The target is a DUF3501 family protein.

Target sequence: MQEIRSEEIIPPENFEKQREEATRKIIEIKKTRRVETKTFSFLFESRDTVMNQINEMVFIEKVKDPEEIRRLIDVYSDLLPRPDTFSVSMFIEFRDERQMAAEMPKLTGIENTVYLSFDGHELKATPEEGRSTEVLESTLQYLKFHFNRVLADQFRSAENVYIETRKPGYSEAGKISGPLLQQLKSELTV

Starting minibinder sequence: GVEEDKKQIKKDKKTFKETKKEYLKVILRPLSEVPAEEIDAVMEKIHELFKALLPLVDSKDKNVKRNSKRMIFLLPHKYDQLVAKKAQ

Predicted complex (target, then binder):
């Protein structure tokens, strides 16, 4: 995956002119790269989704200071997928505060139960290093799937691919198919 | 020097603690519970959170540095949700 350069970041005044079209494009990209289960949504991050988040923050915050731009790039580059690694943002959304209060305590550790399943093979997600100190901070988790060559070969050959949670009460699966599956296979070049 | 670093770390920890409190109110508030008339105010709060967090990604306190990066990750996702709701 090519590193992100400061020259690629769109200045706020230029991005305003492009924002409607850029927004439309990124919605379609995220729609393709999002897998939903009953409780969760998983976004398979790409260079495009990461670049969009940087450009959005630069626009929203009117960032012009080169040092601040470098800090943003540093922050968001942690989300870039690599040739041997998928990067996934895992989201939980609640209808209201009542549902959140009832379900959040049951979701402690959910990030440690996420797997890719592909034709009888499996790969466990690695959650972001460090730990949440409070359950309420767990509505977005960053996950990595680290492939070795054997697992990558198995994934590229797979027809039945799922992302799964395996926690009692929250054992859920989302099928990965169509354009997303083909994109992930082509991005995995280990 | 060392005394300046310790003073800055103490300031960083104070800023981080105050910012985290407000961050949780924003991030954990379900989108369905944000009335249309409050959307702009919540979006402005996200701006304030960003301004407070961004310098902290260079903090010499490892916990502040790591958690500030993590908290910044979430801001654009929440902001996008509010933009989409406002357009309804």
């Amino acid at each position: 995956m090519q590193e992100i350069r400061s020259e690629e970041i769109i200045p706020p005044e230029n991005f305003e002119k492009q924002r409607e079209e850029a927004t439309r494009k990124i919605i379609e990209i995220k729609k393709t790269r999002r897998v939903e289960t009953k409780t969760f949504s998983f976004l398979f991050e790409s260079r495009d989704t990461v670049m969009n988040q940087i450009n959005e923050m630069v626009f929203i915050e009117k960032v012009k200071d080169p040092e601040e731009i470098r800090r943003l790039i540093d922050v968001y580059s942690d989300l870039l997928p690599r040739p041997d690694t998928f990067s996934v943002s895992m989201f939980i959304e609640f209808r209201d505060e009542r549902q959140m209060a009832a379900e959040m305590p049951k979701l402690t550790g959910i990030e440690n139960t996420v797997y890719l399943s592909f034709d009888g093979h499996e790969l466990k997600a690695t959650p972001e290093e460090g730990r949440s100190t409070e359950v309420l901070e767990s509505t977005l988790q960053y996950l990595k799937f680290h492939f070795n060559r054997v697992l990558a070969d198995q994934f590229r050959s797979a027809e039945n691919v799922y992302i799964e949670t395996r926690k009692p009460g929250y054992s859920e699966a989302g099928k990965i198919s169509g354009p997303l599956l083909q994109q992930l296979k082509s991005e995995l070049t280990v | 020097g060392v005394e300046e670093d310790k003073k800055q770390i103490k300031k960083d920890k104070k800023t981080f603690k105050e910012t985290k409190k407000e961050y949780l109110k924003v991030i954990l508030r379900p989108l369905s519970e944000v009335p249309a008339e409050e959307i702009d105010a919540v979006m402005e709060k996200i701006h304030e959170l960003f301004k407070a967090l961004l310098p902290l990604v260079d903090s010499k306190d490892k916990n502040v540095k790591r958690n500030s990066k993590r908290m910044i990750f979430l801001l654009p996702h929440k902001y996008d949700q509010l933009v989409a709701k406002k357009a309804q």

The structures described here are computed, and so is every binding outcome drawn from them; nothing is measured.

## Design 1: P55W

Pro55, in the binder's second helix, only grazes target Arg71. Replacing it with tryptophan is predicted to impair binding. Trp55 finds no lasting partner, and binder Ile72 loses its contact with target Val75. The large ring seems to add nothing to the interface while unsettling other packing, and the starting design remains the parent sequence.

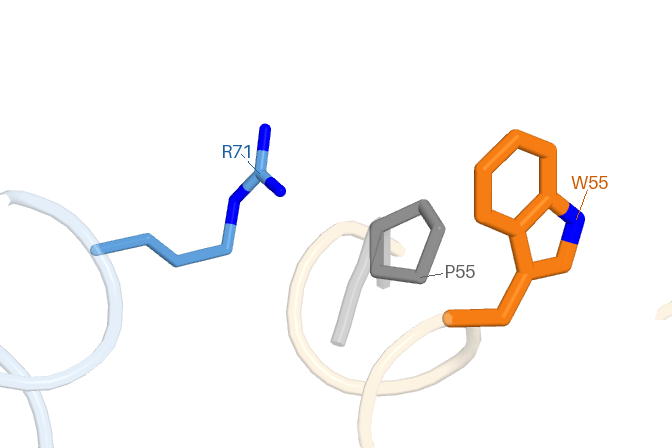
P55W beside target Arg71, with the old side chain in gray, the new one in orange and the target in blue. Here and below, any dashes link polar atoms that lie close in one sampled model; some don't hold up in repeat predictions, and the text doesn't count them.

## Design 2: P30R and I72R

Binder Pro30 lies in a loop against target Asp96 and Glu97. Binder Ile72, in the third helix, rests on target Val75 and Tyr76 and forms a backbone hydrogen bond to the latter. With arginine at both positions, the modelled interaction gets weaker, and neither mutation is kept.

The binder shifts on the target. Its Arg30 forms salt bridges with target Glu36 and Glu93 and hydrogen bonds to the target backbone. Its Arg72 pairs with target Glu61, which loses contact with binder His47. The new polar contacts apparently do not repay the rearrangement, although the two mutations cannot be judged separately.

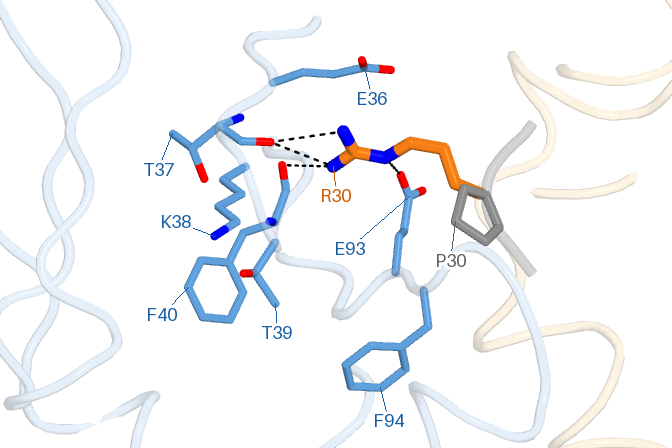
P30R near target Glu36, Thr37, Phe40, Glu93 and Phe94, with the old binder laid onto the new pose.

## Design 3: E33H

Glu33, in a binder loop, sits close to the like charges of target Asp96 and Glu97, touching the first and hydrogen bonding to the backbone of the second. Histidine here is predicted to be harmful, so the parent sequence stands. His33 only brushes target Arg95, and the hydrogen bond from binder His47 to target Glu61 disappears. Losing the loop's hold probably outweighs any relief from repulsion.

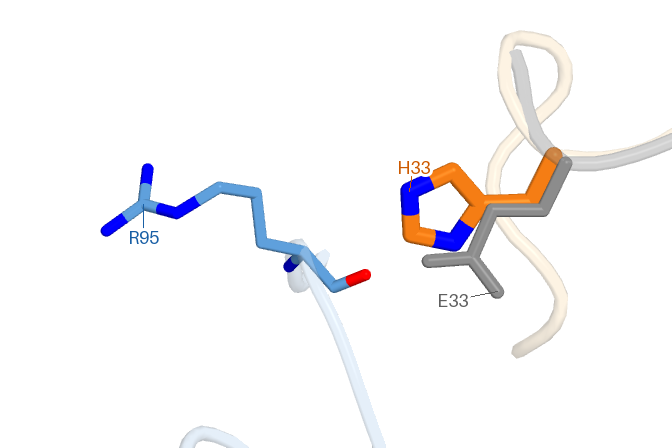
E33H and target Arg95, with the old binder superimposed on the new pose.

## Design 4: V57Y

Val57, in the binder's second helix, fits against target Arg71 and Val75. The modelled interaction weakens when it becomes tyrosine, and valine is retained. Tyr57 keeps only the Val75 contact, and binder Phe50 loses target Glu61 and Val63. Despite new contacts elsewhere, the ring may be too bulky for a spot where a compact side chain lets the helices sit close.

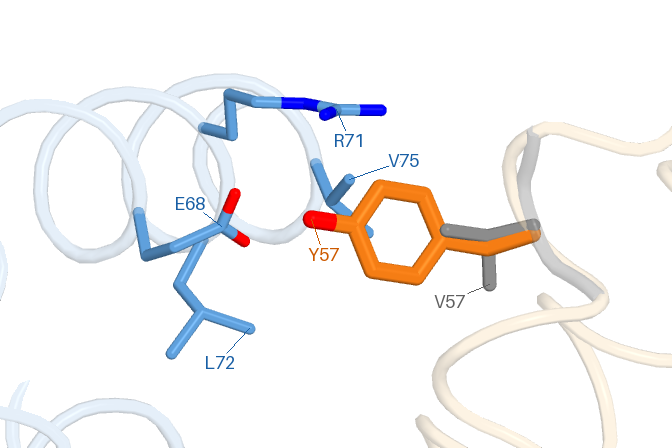
V57Y among target Glu68, Arg71, Leu72 and Val75, with the old binder laid onto the new pose.

## Design 5: P76K and V83R

Both positions lie in the binder's third helix, where Pro76 contacts target Gln53, Met57 and Tyr76, and Val83 has no consistent partner. Together, the mutations are predicted to improve binding greatly, and this design becomes the parent sequence.

Lys76 hydrogen bonds to target Gln53 and lies along Met57 and Ile60, an arrangement that suits its polar tip and hydrocarbon stem. Binder Arg83 forms a salt bridge with target Glu56 and a hydrogen bond to Thr23, though it also approaches the target's positive Arg19. Removing a proline may steady the helix as well. Neither mutation is tested alone, so the gain belongs to the pair.

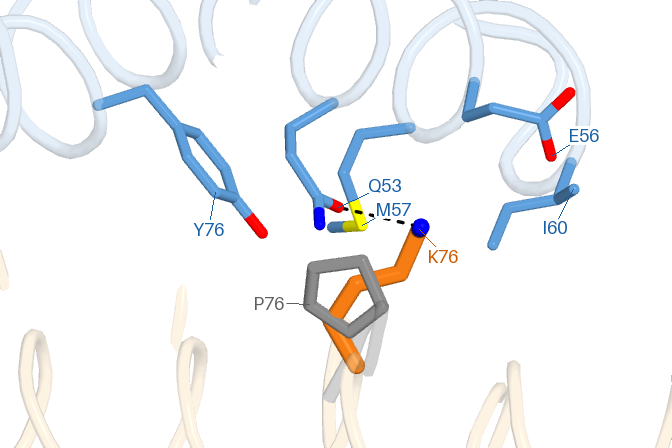
P76K with target Gln53, Glu56, Met57, Ile60 and Tyr76.

## Design 6: R70Q and R83F

In the third helix, binder Arg70 touches target Arg131 and pairs with Glu137, while binder Arg83 engages target Thr23 and Glu56. Exchanging them for glutamine and phenylalanine is predicted to be harmful, and both arginines stay.

The binder settles in a different position, with Gln70 hydrogen bonding to target Ser138 and the backbone of Leu140. Binder Phe83 lies against target Glu20, Thr23, Arg24 and Ile27. The cost may come from the lost salt bridges or from a looser hold on target Glu61, and it cannot be assigned to one mutation.

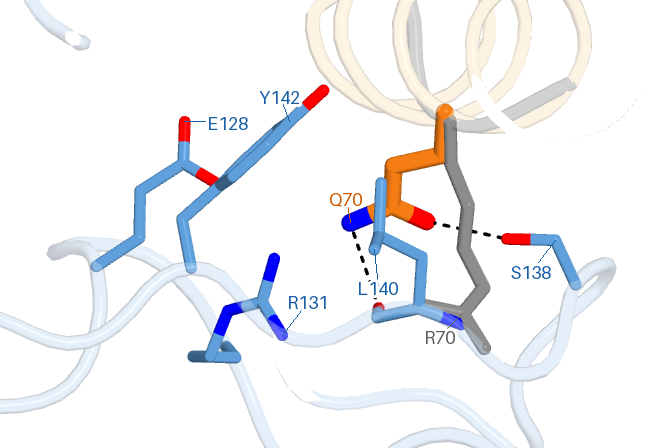
R70Q near target Glu128, Arg131, Ser138, Leu140 and Tyr142, with the old binder overlaid on the new pose.

## Design 7: F50D

Phe50, in the binder's second helix, covers Met57 and Glu61 on a target helix. With aspartate in its place, the modelled interaction gets much weaker, and the mutation is dropped. Asp50 no longer reaches Met57 and brings a negative charge next to Glu61. Lost hydrophobic packing and added repulsion are the likely causes.

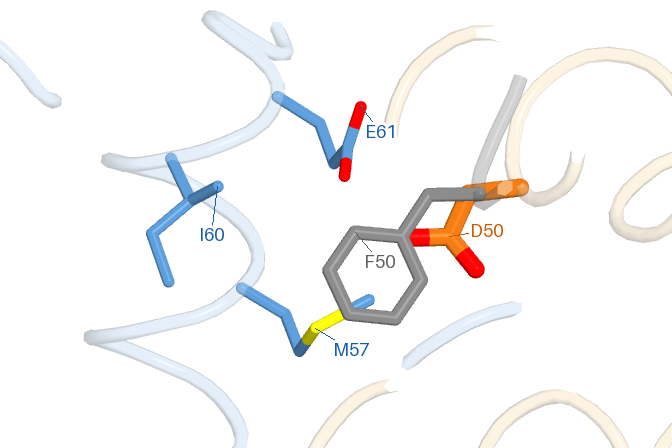
F50D facing target Met57, Ile60 and Glu61.

## Design 8: E33Y and F50L

In the parent sequence, binder Glu33 sits near the like charge of target Glu97, and binder Phe50 rests on target Met57 and Glu61. This pair of mutations is predicted to impair binding severely and is not carried forward.

Tyr33 touches target Glu97, and Leu50 keeps both of the phenylalanine's partners, so the contacts do little to explain so large a loss. Leucine may fill the site less fully than an aromatic ring, which would agree with F50D, but the tyrosine could also be responsible.

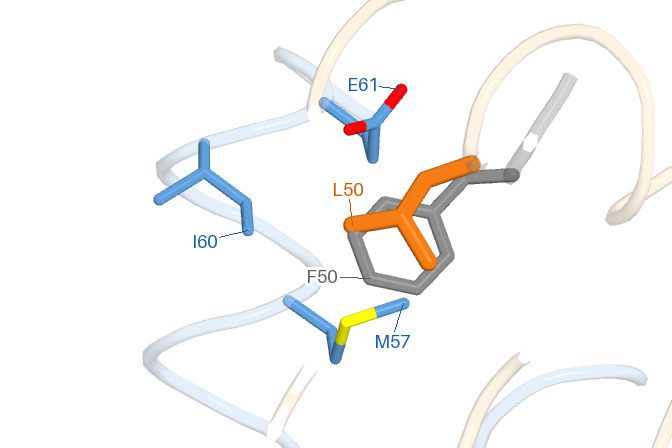
F50L facing target Met57, Ile60 and Glu61.

## Design 9: D58Q

Asp58, in the binder's second helix, forms salt bridges with target Arg70 and Arg71 while lying near the target's acidic Glu67 and Asp74. A neutral glutamine is predicted to be harmful, and aspartate remains. Gln58 still touches Arg71, but both salt bridges are gone, and binder Leu54 loses target Glu68 and Arg71. In this patch of mixed charge, attraction to the arginines appears to outweigh repulsion from the acids.

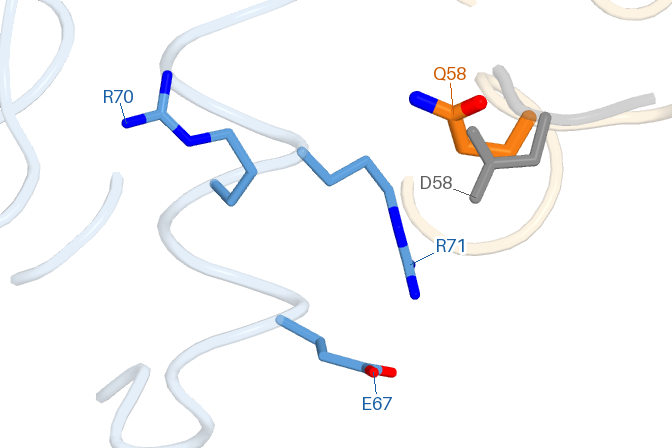
D58Q with target Glu67, Arg70 and Arg71.

## Design 10: F73R

Phe73, in the binder's third helix, sits among target Val75, Tyr76, Leu79 and Tyr142. Arginine is predicted to be helpful here, and F73R joins P76K and V83R in the parent sequence.

Arg73 preserves those contacts and adds salt bridges with target Asp78 and Glu128, plus a hydrogen bond to the backbone of Val75. Its long stem probably stands in for the ring while its charged end reaches the acids bordering this hydrophobic patch. In the binder's first helix, Tyr23, Ile27 and Leu28 also gain contact with target Glu137.

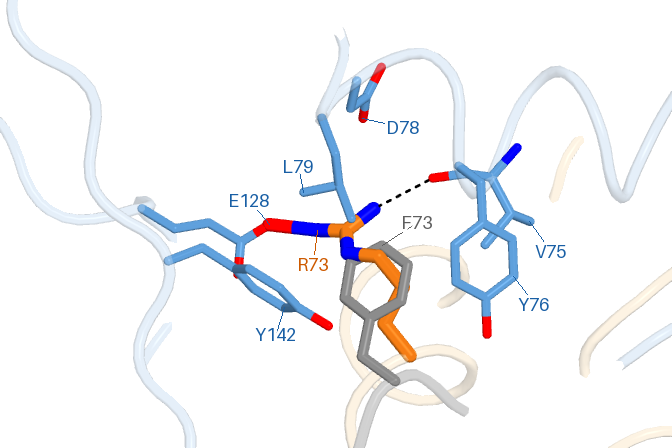
F73R among target Val75, Tyr76, Asp78, Leu79, Glu128 and Tyr142.

## Design 11: K69R

Lys69, in the binder's third helix, touches target Val75 and pairs with Asp78. The change to arginine is predicted to be harmless but offers no gain, so it is not adopted. Arg69 keeps the Val75 contact without the salt bridge, while binder Arg66 pairs with target Glu129. These changes may roughly cancel.

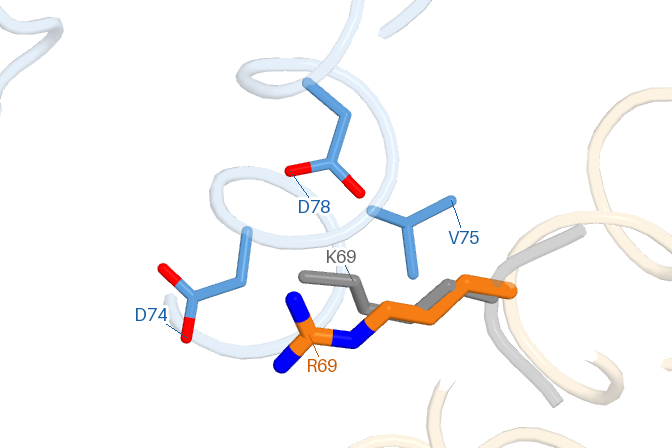
K69R beside target Asp74, Val75 and Asp78.

## Design 12: N67Q

Asn67, also in the binder's third helix, makes only glancing contact with Gly130 in a target loop. With glutamine, the modelled interaction stays about the same, and the parent sequence is unchanged. Gln67 likewise just skims Gly130, suggesting that a slightly longer amide has little to engage here.

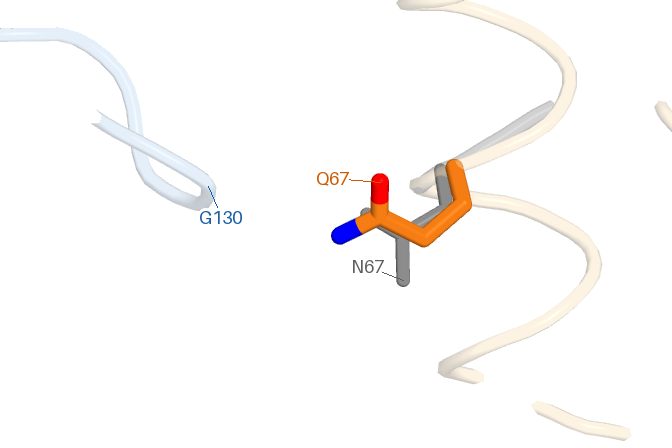
N67Q next to target Gly130.

## Design 13: H47K

His47, in the binder's second helix, leans on target Glu61 and hydrogen bonds to it. Lysine is predicted neither to improve nor to impair binding, and histidine stays. Lys47 lies against target Ile60 and Glu61 but forms no hydrogen bond or salt bridge with them. The added packing may make up for the lost polar contact.

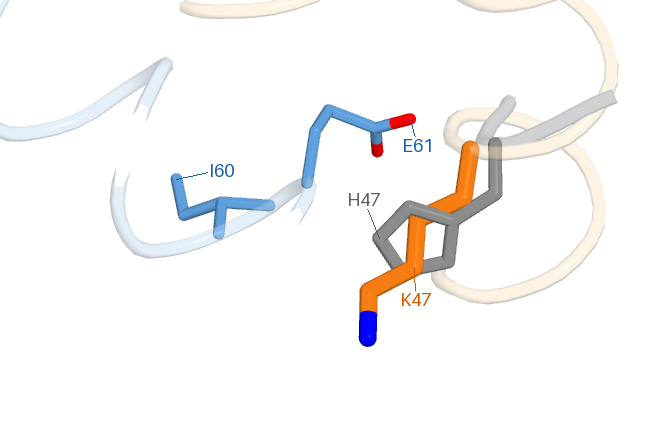
H47K with target Ile60 and Glu61.

## Design 14: K85F

Lys85, near the end of the binder's third helix, forms a salt bridge with target Glu97. Phenylalanine is predicted to be harmless, though no better, and is not retained. Phe85 has no stable contact with the target. The salt bridge therefore seems to contribute little, as is common for charge pairs exposed to water.

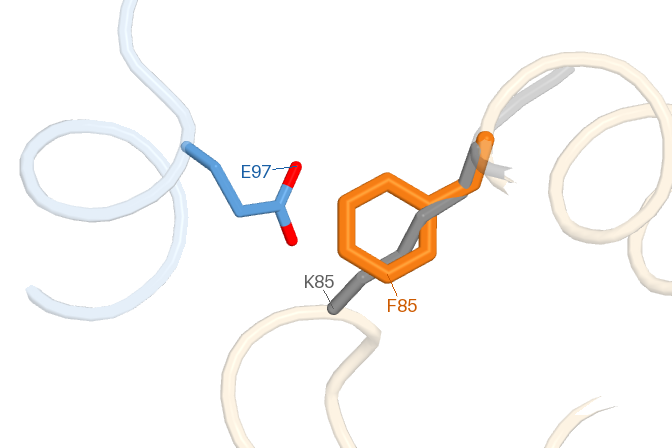
K85F and target Glu97.

## Design 15: Y23K

Tyr23, in the binder's first helix, hydrogen bonds to Glu137 in a target loop. The modelled interaction gets weaker with lysine, so tyrosine is kept. Despite its complementary charge, Lys23 hardly reaches Glu137, and binder Ile27 and Leu28 lose that residue too. A new salt bridge from binder Lys20 to target Glu134 apparently does not compensate. Tyrosine's rigid ring may position a hydrogen bond donor more reliably than a flexible lysine chain.

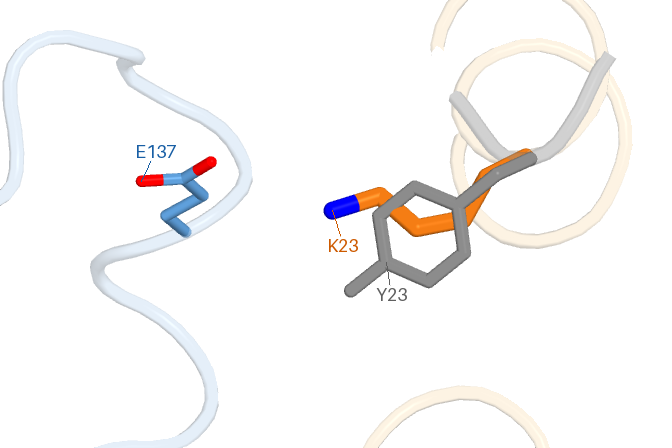
Y23K and target Glu137, with the old binder laid onto the new pose.

## Final design and target preferences

Design 10 is the best overall. It carries F73R, P76K and V83R, and its modelled interaction is much stronger than that of the starting design, with a confidently predicted interface.

Final sequence: GVEEDKKQIKKDKKTFKETKKEYLKVILRPLSEVPAEEIDAVMEKIHELFKALLPLVDSKDKNVKRNSKRMIRLLKHKYDQLRAKKAQ

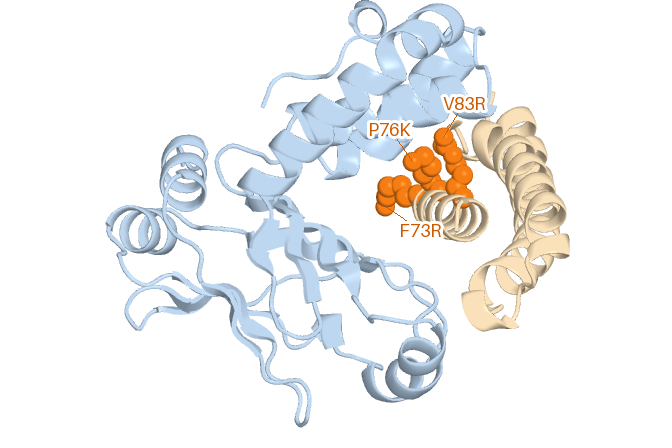
The whole final complex, with the target in pale blue, the binder in pale orange and the side chains introduced by F73R, P76K and V83R as orange spheres.

The predictions favor a binder whose second and third helices combine hydrophobic packing with well-placed charges. In the third helix, Arg73 covers the target patch around Val75 and Tyr142 while reaching Asp78 and Glu128. Binder Lys76 and Arg83 are favored as a pair. Lys76 still engages target Gln53, Met57 and Ile60 in the final model, whereas the salt bridge and hydrogen bond of Arg83 do not persist.

In the binder's second helix, the predictions favor an aromatic residue at position 50 over target Met57 and Glu61, a compact hydrophobic one at 57, and an acid at 58 facing target Arg70 and Arg71. In the first helix, they prefer tyrosine to lysine at 23, opposite target Glu137. Binder positions 47, 67, 69 and 85 each tolerate the one substitution tried.

The clearest thing to avoid is a negative charge at binder position 50. Large rings at 55 or 57, histidine at 33 and a neutral amide at 58 are also predicted to impair binding, as are E33Y with F50L and both pairs of mutations that move the binder to a new position.